Changes to a minibinder against a bacterial DUF4186 domain-containing protein

The target is a bacterial DUF4186 domain-containing protein: MNSLFPDLFDEGKTPEAPAAAQPTPEYDLTDLFERLSHSPFRSRFRLKPADIAYIREKGMDTIRQHAADFVRKRLAPAVIPNDGKQTPMRGHPVFIAQHATGCCCRGCFAKWHHIPAGRPLTPEEQRYAVSVLMKWIEQFT

The starting minibinder is: REISQADMHRLHQLGDRGEYRAGQREVDRLMRKYARILSPEELRRAYAELEYFRELFREAEAQQ

Co-folded model of the target and the binder:
């Protein structure tokens, strides 16, 4: 008889992340953040006190997991199957970070990160995007 | 669903191009658009995001 839910026996192992969710490799983001700092529009995005409190409550590892999930689901696809389905993440620090860093849509992503639209993001490109988001958020913690 | 990716991208393009008055007008247009589409609760969330952009555009314009 096959076990219907083998994962039930691995309660502590359910959070085992795929290799793509491993700690993000260090990227040299110095030039990117210098360019962002010179944009009057991009440099004005801020986390609000409620966003910072949320980060402190959840912890940076959880925020990184949220960022990876948002990048995989909303940025990585070549075509967003449900166009206009931006998950309402009002108050979520990752949402603001996406706007601040050009990771909010594939058009901005191509402009700011030189990674073309029209194809899915690779796992490496997704890890890169997560590293950008987390570096921006880190400035406020 | 609140603000579409296309509408959001247009706001970002206006901001990146320094077209802050046009950005403010686009926020106004989008607020009218979504008032006809969204439920009251969805509209409040969309308006919070659009007001955030409006303020960014106003502040950037004031510094020119």
């Amino acid at each position: 008889m096959n076990s219907l839910f083998p994962d039930l026996f691995d309660e502590g192992k359910t959070p085992e992340a795929p290799a793509a969710a491993q700690p993000t490799p260090e990227y040299d983001l110095t030039d990117l953040f210098e360019r962002l700092s010179h944009s009057p529009f991009r440099s004005r995005f801020r986390l609000k006190p409620a966003d910072i409190a949320y980060i402190r409550e959840k912890g940076m590892d959880t925020i990184r997991q949220h960022a990876a999930d948002f990048v995989r689901k909303r940025l990585a696809p070549a075509v967003i199957p449900n166009d206009g389905k931006q998950t309402p993440m009002r108050g979520h620090p990752v949402f603001i970070a996406q706007h601040a860093t050009g990771c909010c849509c594939r058009g901005c992503f191509a402009k700011w990160h030189h990674i073309p639209a029209g194809r899915p993001l690779t796992p490496e490109e997704q890890r890169y995007a997560v590293s950008v988001l987390m570096k921006w958020i880190e400035q406020f913690t | 669903r609140e603000i579409s990716q296309a509408d959001m991208h247009r706001l970002h393009q206006l901001g990146d191009r320094g077209e802050y008055r046009a950005g403010q007008r686009e926020v106004d247009r989008l607020m009218r658009k979504y008032a006809r589409i969204l439920s009251p609760e969805e509209l409040r969330r969309a308006y919070a995001e659009l007001e955030y952009f409006r303020e960014l555009f106003r502040e950037a314009e004031a510094q020119q």

Nothing here is measured in a lab: the structures are predicted, and each effect is judged by how the predicting model scores the interface.

The first mutant, M8T+G15M, ranks far lower than the starting design. Both changes lie in binder helix 1, where Met8 rests on target His99 and Gly15 just grazes target Phe41. The mutant cannot be placed reliably on the target, so there are no new contacts to read. Threonine may be too short to replace Met8, or methionine too large for position 15, and the pair does not separate these possibilities.

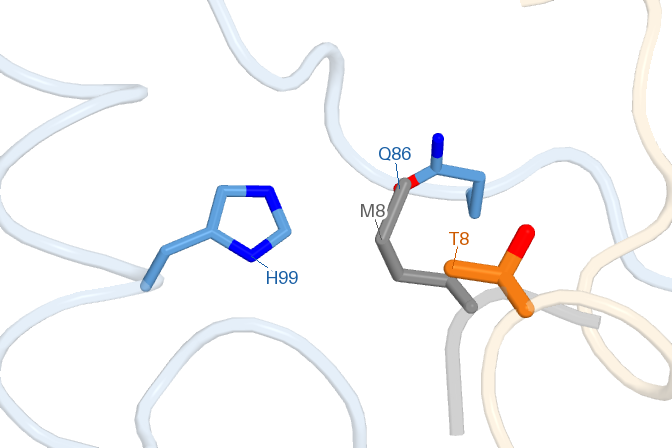
M8T beside target Gln86 and His99, with the old side chain in gray, the new one in orange and target residues in blue. In every panel, a dashed line is a polar contact in that particular model; the text follows the consensus of the predictions, so the two can differ.

A48E, in helix 3, ranks about level with the start and is not kept. Binder Ala48 lies against target Arg90, and glutamate turns that contact into a salt bridge, while binder His9 loses its packing with target Cys105. An exposed charge pair competes with water, which may be why it adds so little.

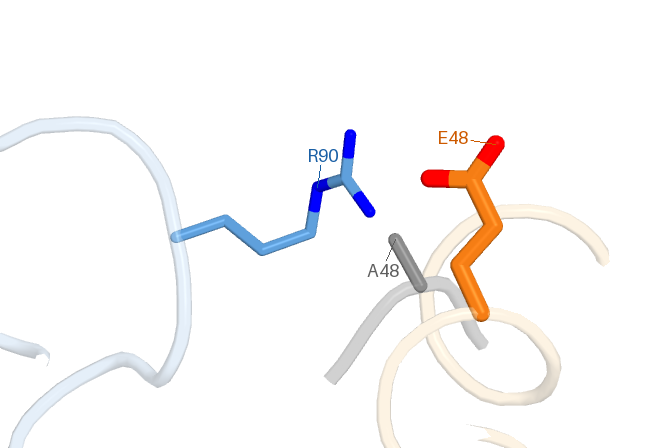
A48E next to target Arg90.

S4P+H12N is superior by the score and becomes the running best. In the binder's opening loop, Ser4 only brushes target Gly84, and proline has no lasting partner. In helix 1, His12 packs against target Phe41, Arg42, Cys104 and Cys108 and hydrogen bonds to His99. The smaller asparagine keeps all of these but Cys104 and adds a hydrogen bond to Arg42, while binder Glu2 gains one to the backbone of target Gln86. The amide may fit better, or proline may steady the loop, but neither change can take the credit alone.

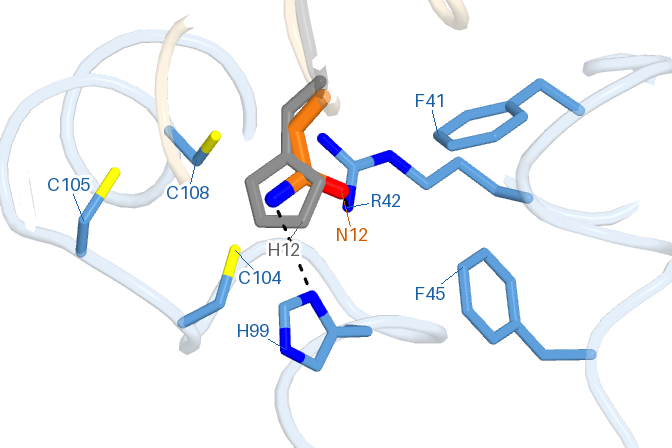
H12N among target Phe41, Arg42, His99, Cys104 and Cys108.

With E2D, the rank is essentially unchanged, and Glu2 stays. This binder loop residue forms a salt bridge with target Arg74, bonds to the Gln86 backbone and lies along Lys85, Gln86 and Pro88. The shorter aspartate retains only Pro88, which suggests that the other contacts contribute little.

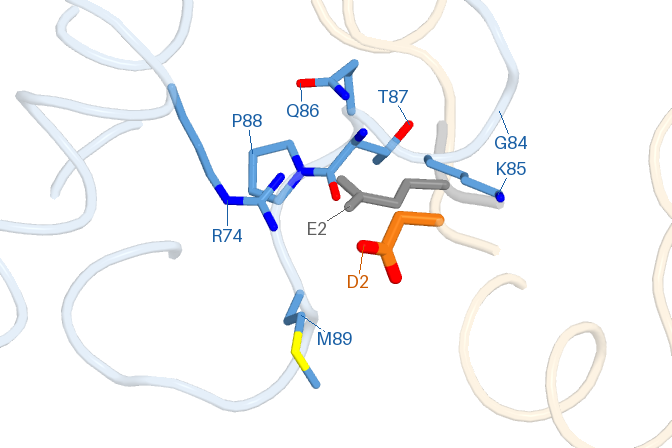
E2D near target Arg74 and the stretch from Gly84 to Met89.

L56I ranks higher and is carried forward. At this helix 3 position, leucine and isoleucine both sit against target Phe41, Arg44 and Phe45. Elsewhere, binder Glu55 gains a salt bridge with target Lys48, while binder Glu2 loses its bond to target Gln86 and binder Ala48 leaves target Arg90. Isoleucine branches closer to the backbone and may match the aromatic surface better, though the unchanged partners do not establish this.

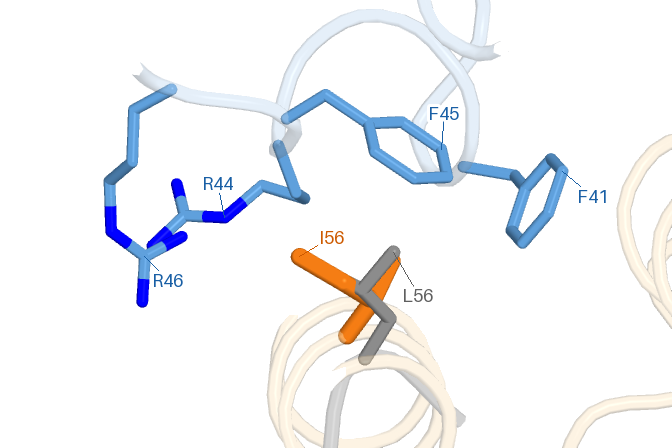
L56I against target Phe41, Arg44, Phe45 and Arg46.

E49R+F53E, both in helix 3, is far inferior to the running best by the score. Binder Glu49 lies on target Phe95, whereas arginine reaches His99 and hydrogen bonds to it. Binder Phe53 packs against target Phe41 and His99, which glutamate hardly reaches. Binder Asn12 also loses its bond to target Arg42, and binder Glu59 a salt bridge with target Arg46. Replacing a ring with a charge beside aromatic residues is a likely cost, but the arginine may contribute too.

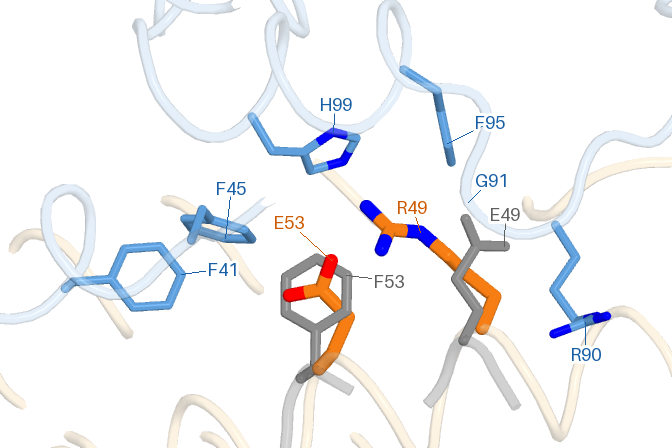
E49R+F53E with target Phe41, Phe45, Phe95 and His99.

The mutant I56E+Q63E ranks far lower and is dropped. At binder position 56, glutamate keeps target Phe45 but gives up Phe41 and Arg44. Near the end of helix 3, Gln63 only skims target Pro40 and Arg44, and its replacement forms a salt bridge with Arg44. Salt bridges from binder Glu55 and Glu59 to target Lys48 and Arg46 disappear. Lost nonpolar packing at position 56 plausibly outweighs the new charge pairing, although the changes are not tested apart.

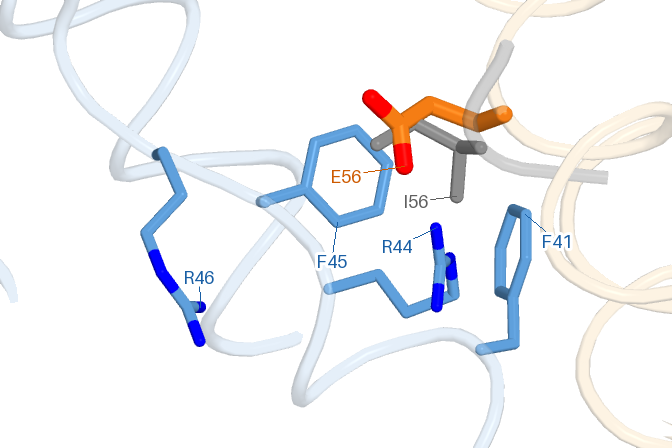
I56E beside target Phe41, Arg44, Phe45 and Arg46.

By the score, G15F is far inferior, so Gly15 remains. The binder's glycine sits at the edge of contact with target Phe41, and with phenylalanine there the model finds no dependable arrangement of the complex. Helix 1 probably passes too close to the target to admit a large side chain. The same crowding could account for M8T+G15M, without showing that M8T is harmless.

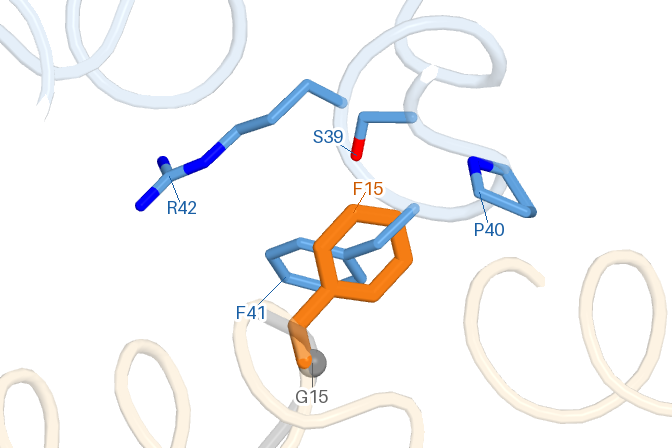
G15F laid onto the earlier design's pose, near target Ser39, Pro40, Phe41 and Arg42.

R45Q leaves the rank about where it is and is not adopted. Arg45, in binder helix 3, lies against target Arg90, and the shorter, neutral glutamine nearly loses that contact. Neither the packing nor the closeness of two positive charges seems to matter much here.

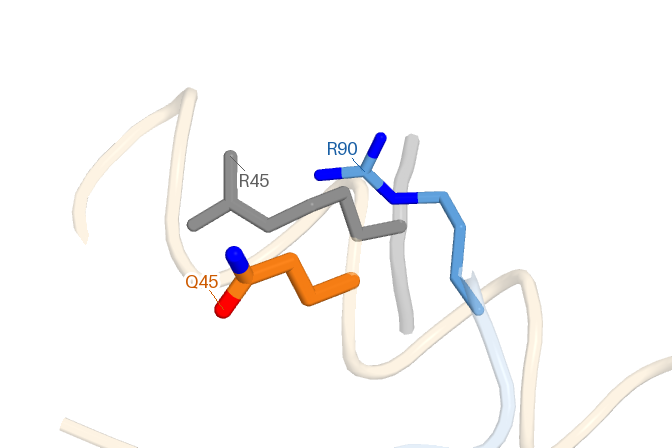
R45Q next to target Arg90.

F53E on its own ranks lower than the running best. The binder's glutamate still meets target Phe41 but loses the ring's contact with His99. The hydrogen bond from binder Asn12 to target Arg42 and the salt bridge from binder Glu55 to target Lys48 also go, while binder Met8 picks up target Met89. This site appears to prefer an aromatic ring to a carboxylate, and Phe53 is retained. The drop is smaller than for E49R+F53E, hinting that arginine adds a cost in that combination.

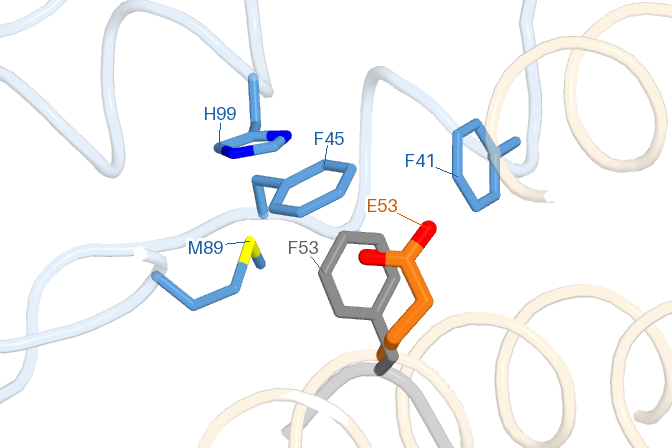
F53E among target Phe41, Phe45, Met89 and His99.

D16E, in helix 1, is inferior by the score and is set aside. Binder Asp16 forms a salt bridge with target Arg42, packs against Lys111 and Trp112, and hydrogen bonds to Trp112. Glutamate keeps all of this and adds a salt bridge with Lys111, so the contacts do not explain the result. Perhaps the longer, more flexible side chain is harder to hold in a site that aspartate already reaches.

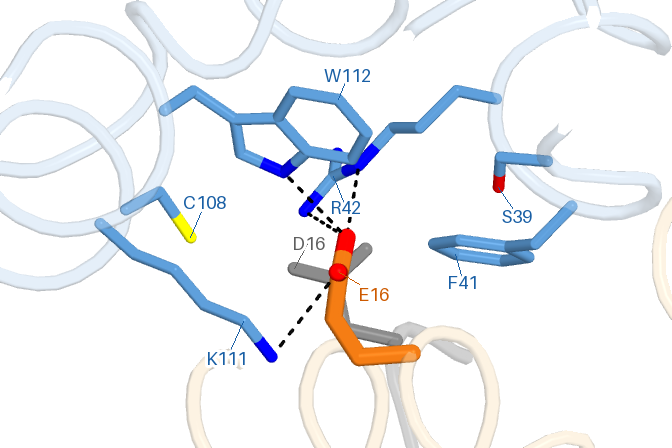
D16E with target Arg42, Lys111 and Trp112.

Q5H ties roughly with the running best, which stays as it is. Gln5, early in binder helix 1, makes only glancing contact with target Arg74 and Ile80. Histidine settles against Ile80 and Cys105, but this added packing brings no evident benefit.

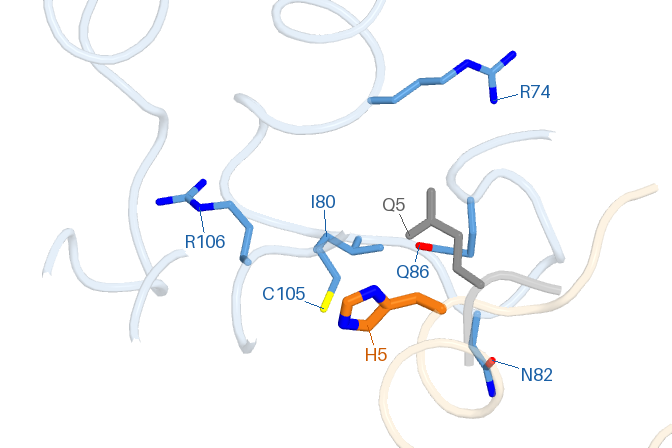
Q5H near target Arg74, Ile80 and Cys105.

I56W ranks far lower and is discarded. Tryptophan touches the same target residues as isoleucine: Phe41, Arg44 and Phe45. The losses appear elsewhere, as binder Asn12 gives up both its packing and its hydrogen bond with target Arg42, and binder Tyr52 its bond to the backbone of target Arg46. The bulky ring may prop the surfaces apart, which would mean that size matters here as well as nonpolar character.

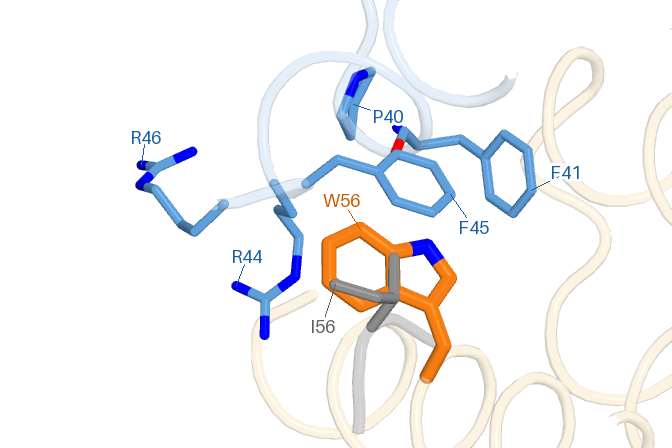
I56W against target Pro40, Phe41, Arg44, Phe45 and Arg46.

R1L makes no real difference to the score and is not kept. In the running best, the binder's first residue has no persistent contact with the target, and leucine finds none either. Exchanging a charge for a nonpolar group at this tip seems to leave the interface undisturbed.

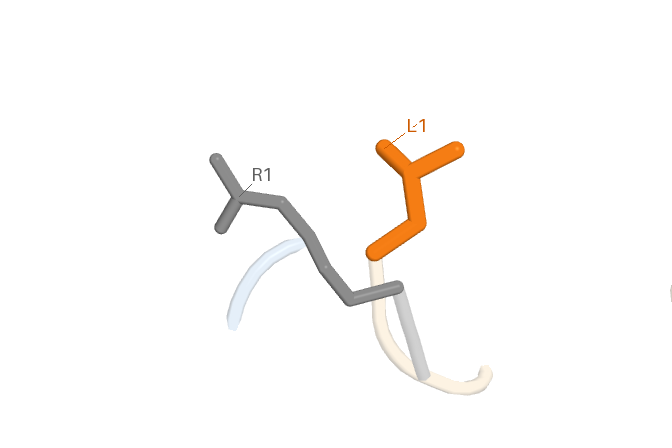
R1L, with no target residue close enough to be drawn.

For N12S, the rank is about the same, and Asn12 stays. The binder's asparagine hydrogen bonds to target Arg42 and His99 and packs against Arg42 and Cys104, whereas serine only brushes this site. Among other shifts, target Arg44 gains a hydrogen bond from binder Gln63 and loses its salt bridge with binder Glu59. The asparagine's bonds thus look dispensable. If position 12 contributes to the gain from S4P+H12N, shedding histidine's bulk may be the reason.

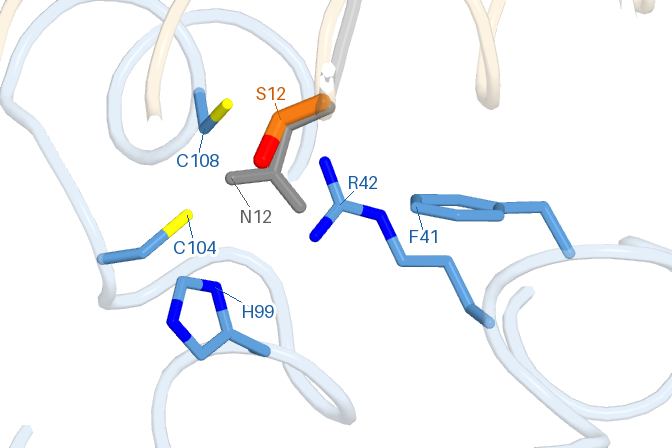
N12S among target Phe41, Arg42, His99, Cys104 and Cys108.

E49L is superior by the score and joins the running best. Both side chains reach from binder helix 3 to target Phe95, but leucine does so without bringing a negative charge to the aromatic ring. Removing that charge is a plausible source of the gain. It comes despite the loss of binder Asn12's hydrogen bond to target Arg42 and binder Glu55's salt bridge with target Lys48, so neither appears essential.

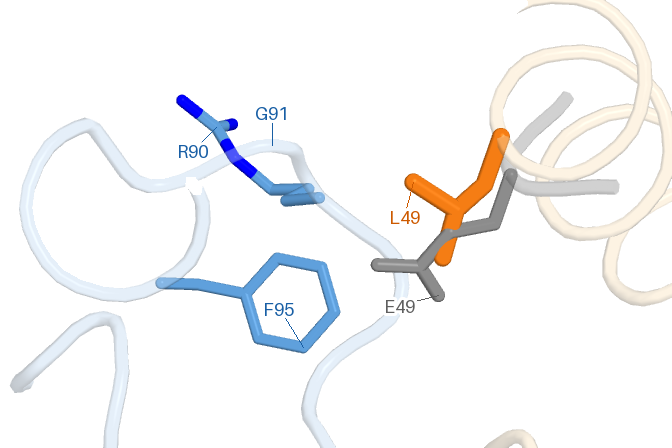
E49L beside target Arg90, Gly91 and Phe95.

Y20L+A60I ranks on a par with the new running best and is not carried forward. Tyr20, in binder helix 2, lightly touches target Pro40 and Phe41, and leucine makes no stable contact. In helix 3, isoleucine extends Ala60's contact with target Pro40 to Phe41 and Arg44, while binder Glu59 stops packing against Arg44. Binder Pro4 and Ala6 also pick up target Asp83. The changes may each be neutral, or they may cancel.

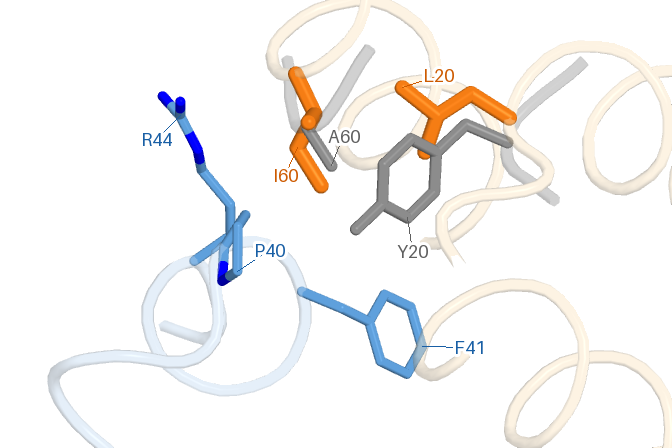
Y20L+A60I near target Pro40, Phe41 and Arg44.

E2P+F53P is far inferior by the score and is rejected. Binder Glu2 lies along the target loop from Gln86 to Met89, and proline shifts to Gly84, Lys85 and Thr87. Binder Phe53 contacts target Phe41, Phe45 and His99, and proline holds none of them. Binder Leu49 and Ala60 also come away from target Phe95 and Pro40. Proline lacks the backbone hydrogen bond donor that a helix needs, so distortion of helix 3 is a likely cause, though a share from E2P cannot be excluded.

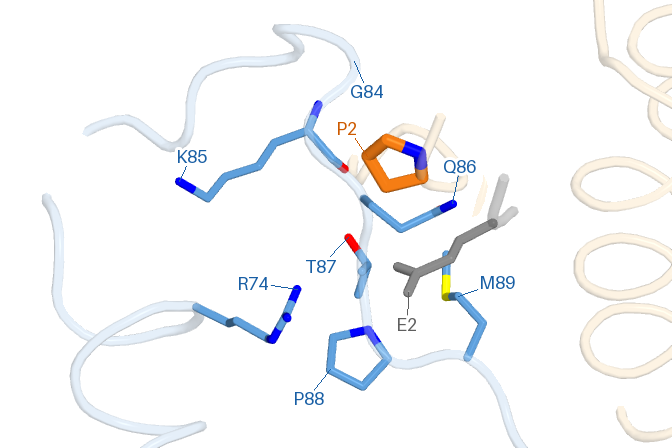
E2P near target Arg74 and the stretch from Gly84 to Met89.

L49R scores about even with the running best, and Leu49 stays. The binder's leucine rests on target Phe95, while arginine leaves it and only grazes Met89. Packing on Phe95 therefore seems optional. Taken with E49L, this suggests that being rid of glutamate matters more at this position than having leucine in particular.

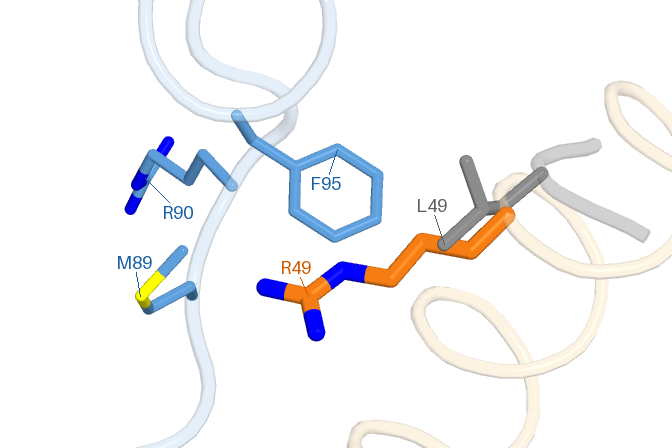
L49R with target Met89, Arg90 and Phe95.

The best design overall carries S4P+H12N+E49L+L56I, ranks far higher than the start and has a confidently predicted interface. Its sequence is: REIPQADMHRLNQLGDRGEYRAGQREVDRLMRKYARILSPEELRRAYALLEYFREIFREAEAQQ

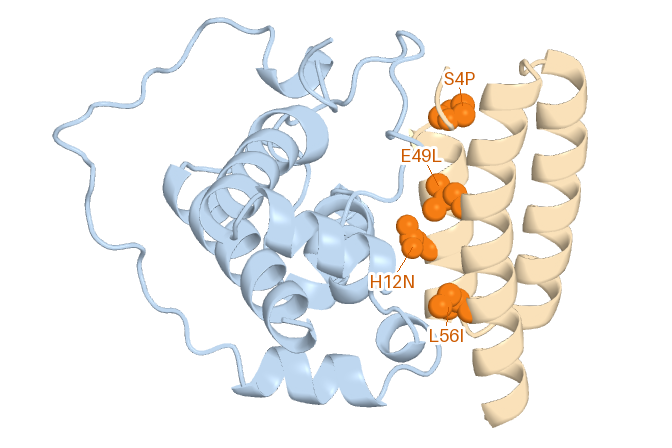
The whole final complex, with the target in pale blue, the binder in pale orange and the side chains that differ from the start as orange spheres.

The predictions favor a binder that covers target Phe41, Arg44, Phe45 and His99 with well-fitted nonpolar side chains from helix 3. That means phenylalanine at binder position 53 and a medium-sized branched residue at 56, where isoleucine outranks leucine and tryptophan fares far worse. Binder Tyr52 and Phe57 extend this surface, though neither is varied. At binder position 49, leucine is preferred to glutamate, and arginine does about as well as leucine.

On helix 1, the predictions favor glycine at position 15 and aspartate over glutamate at 16, facing target Arg42 and Trp112. A small polar residue, asparagine or serine, suits position 12 near target His99. Binder positions 1, 2, 5, 45 and 48 tolerate the single changes tried, and added salt bridges do not by themselves raise the rank. For predicted binding, the things to avoid are bulk at binder position 15, an oversized ring at 56, negative charge at 53 and probably 56, and most likely proline within helix 3.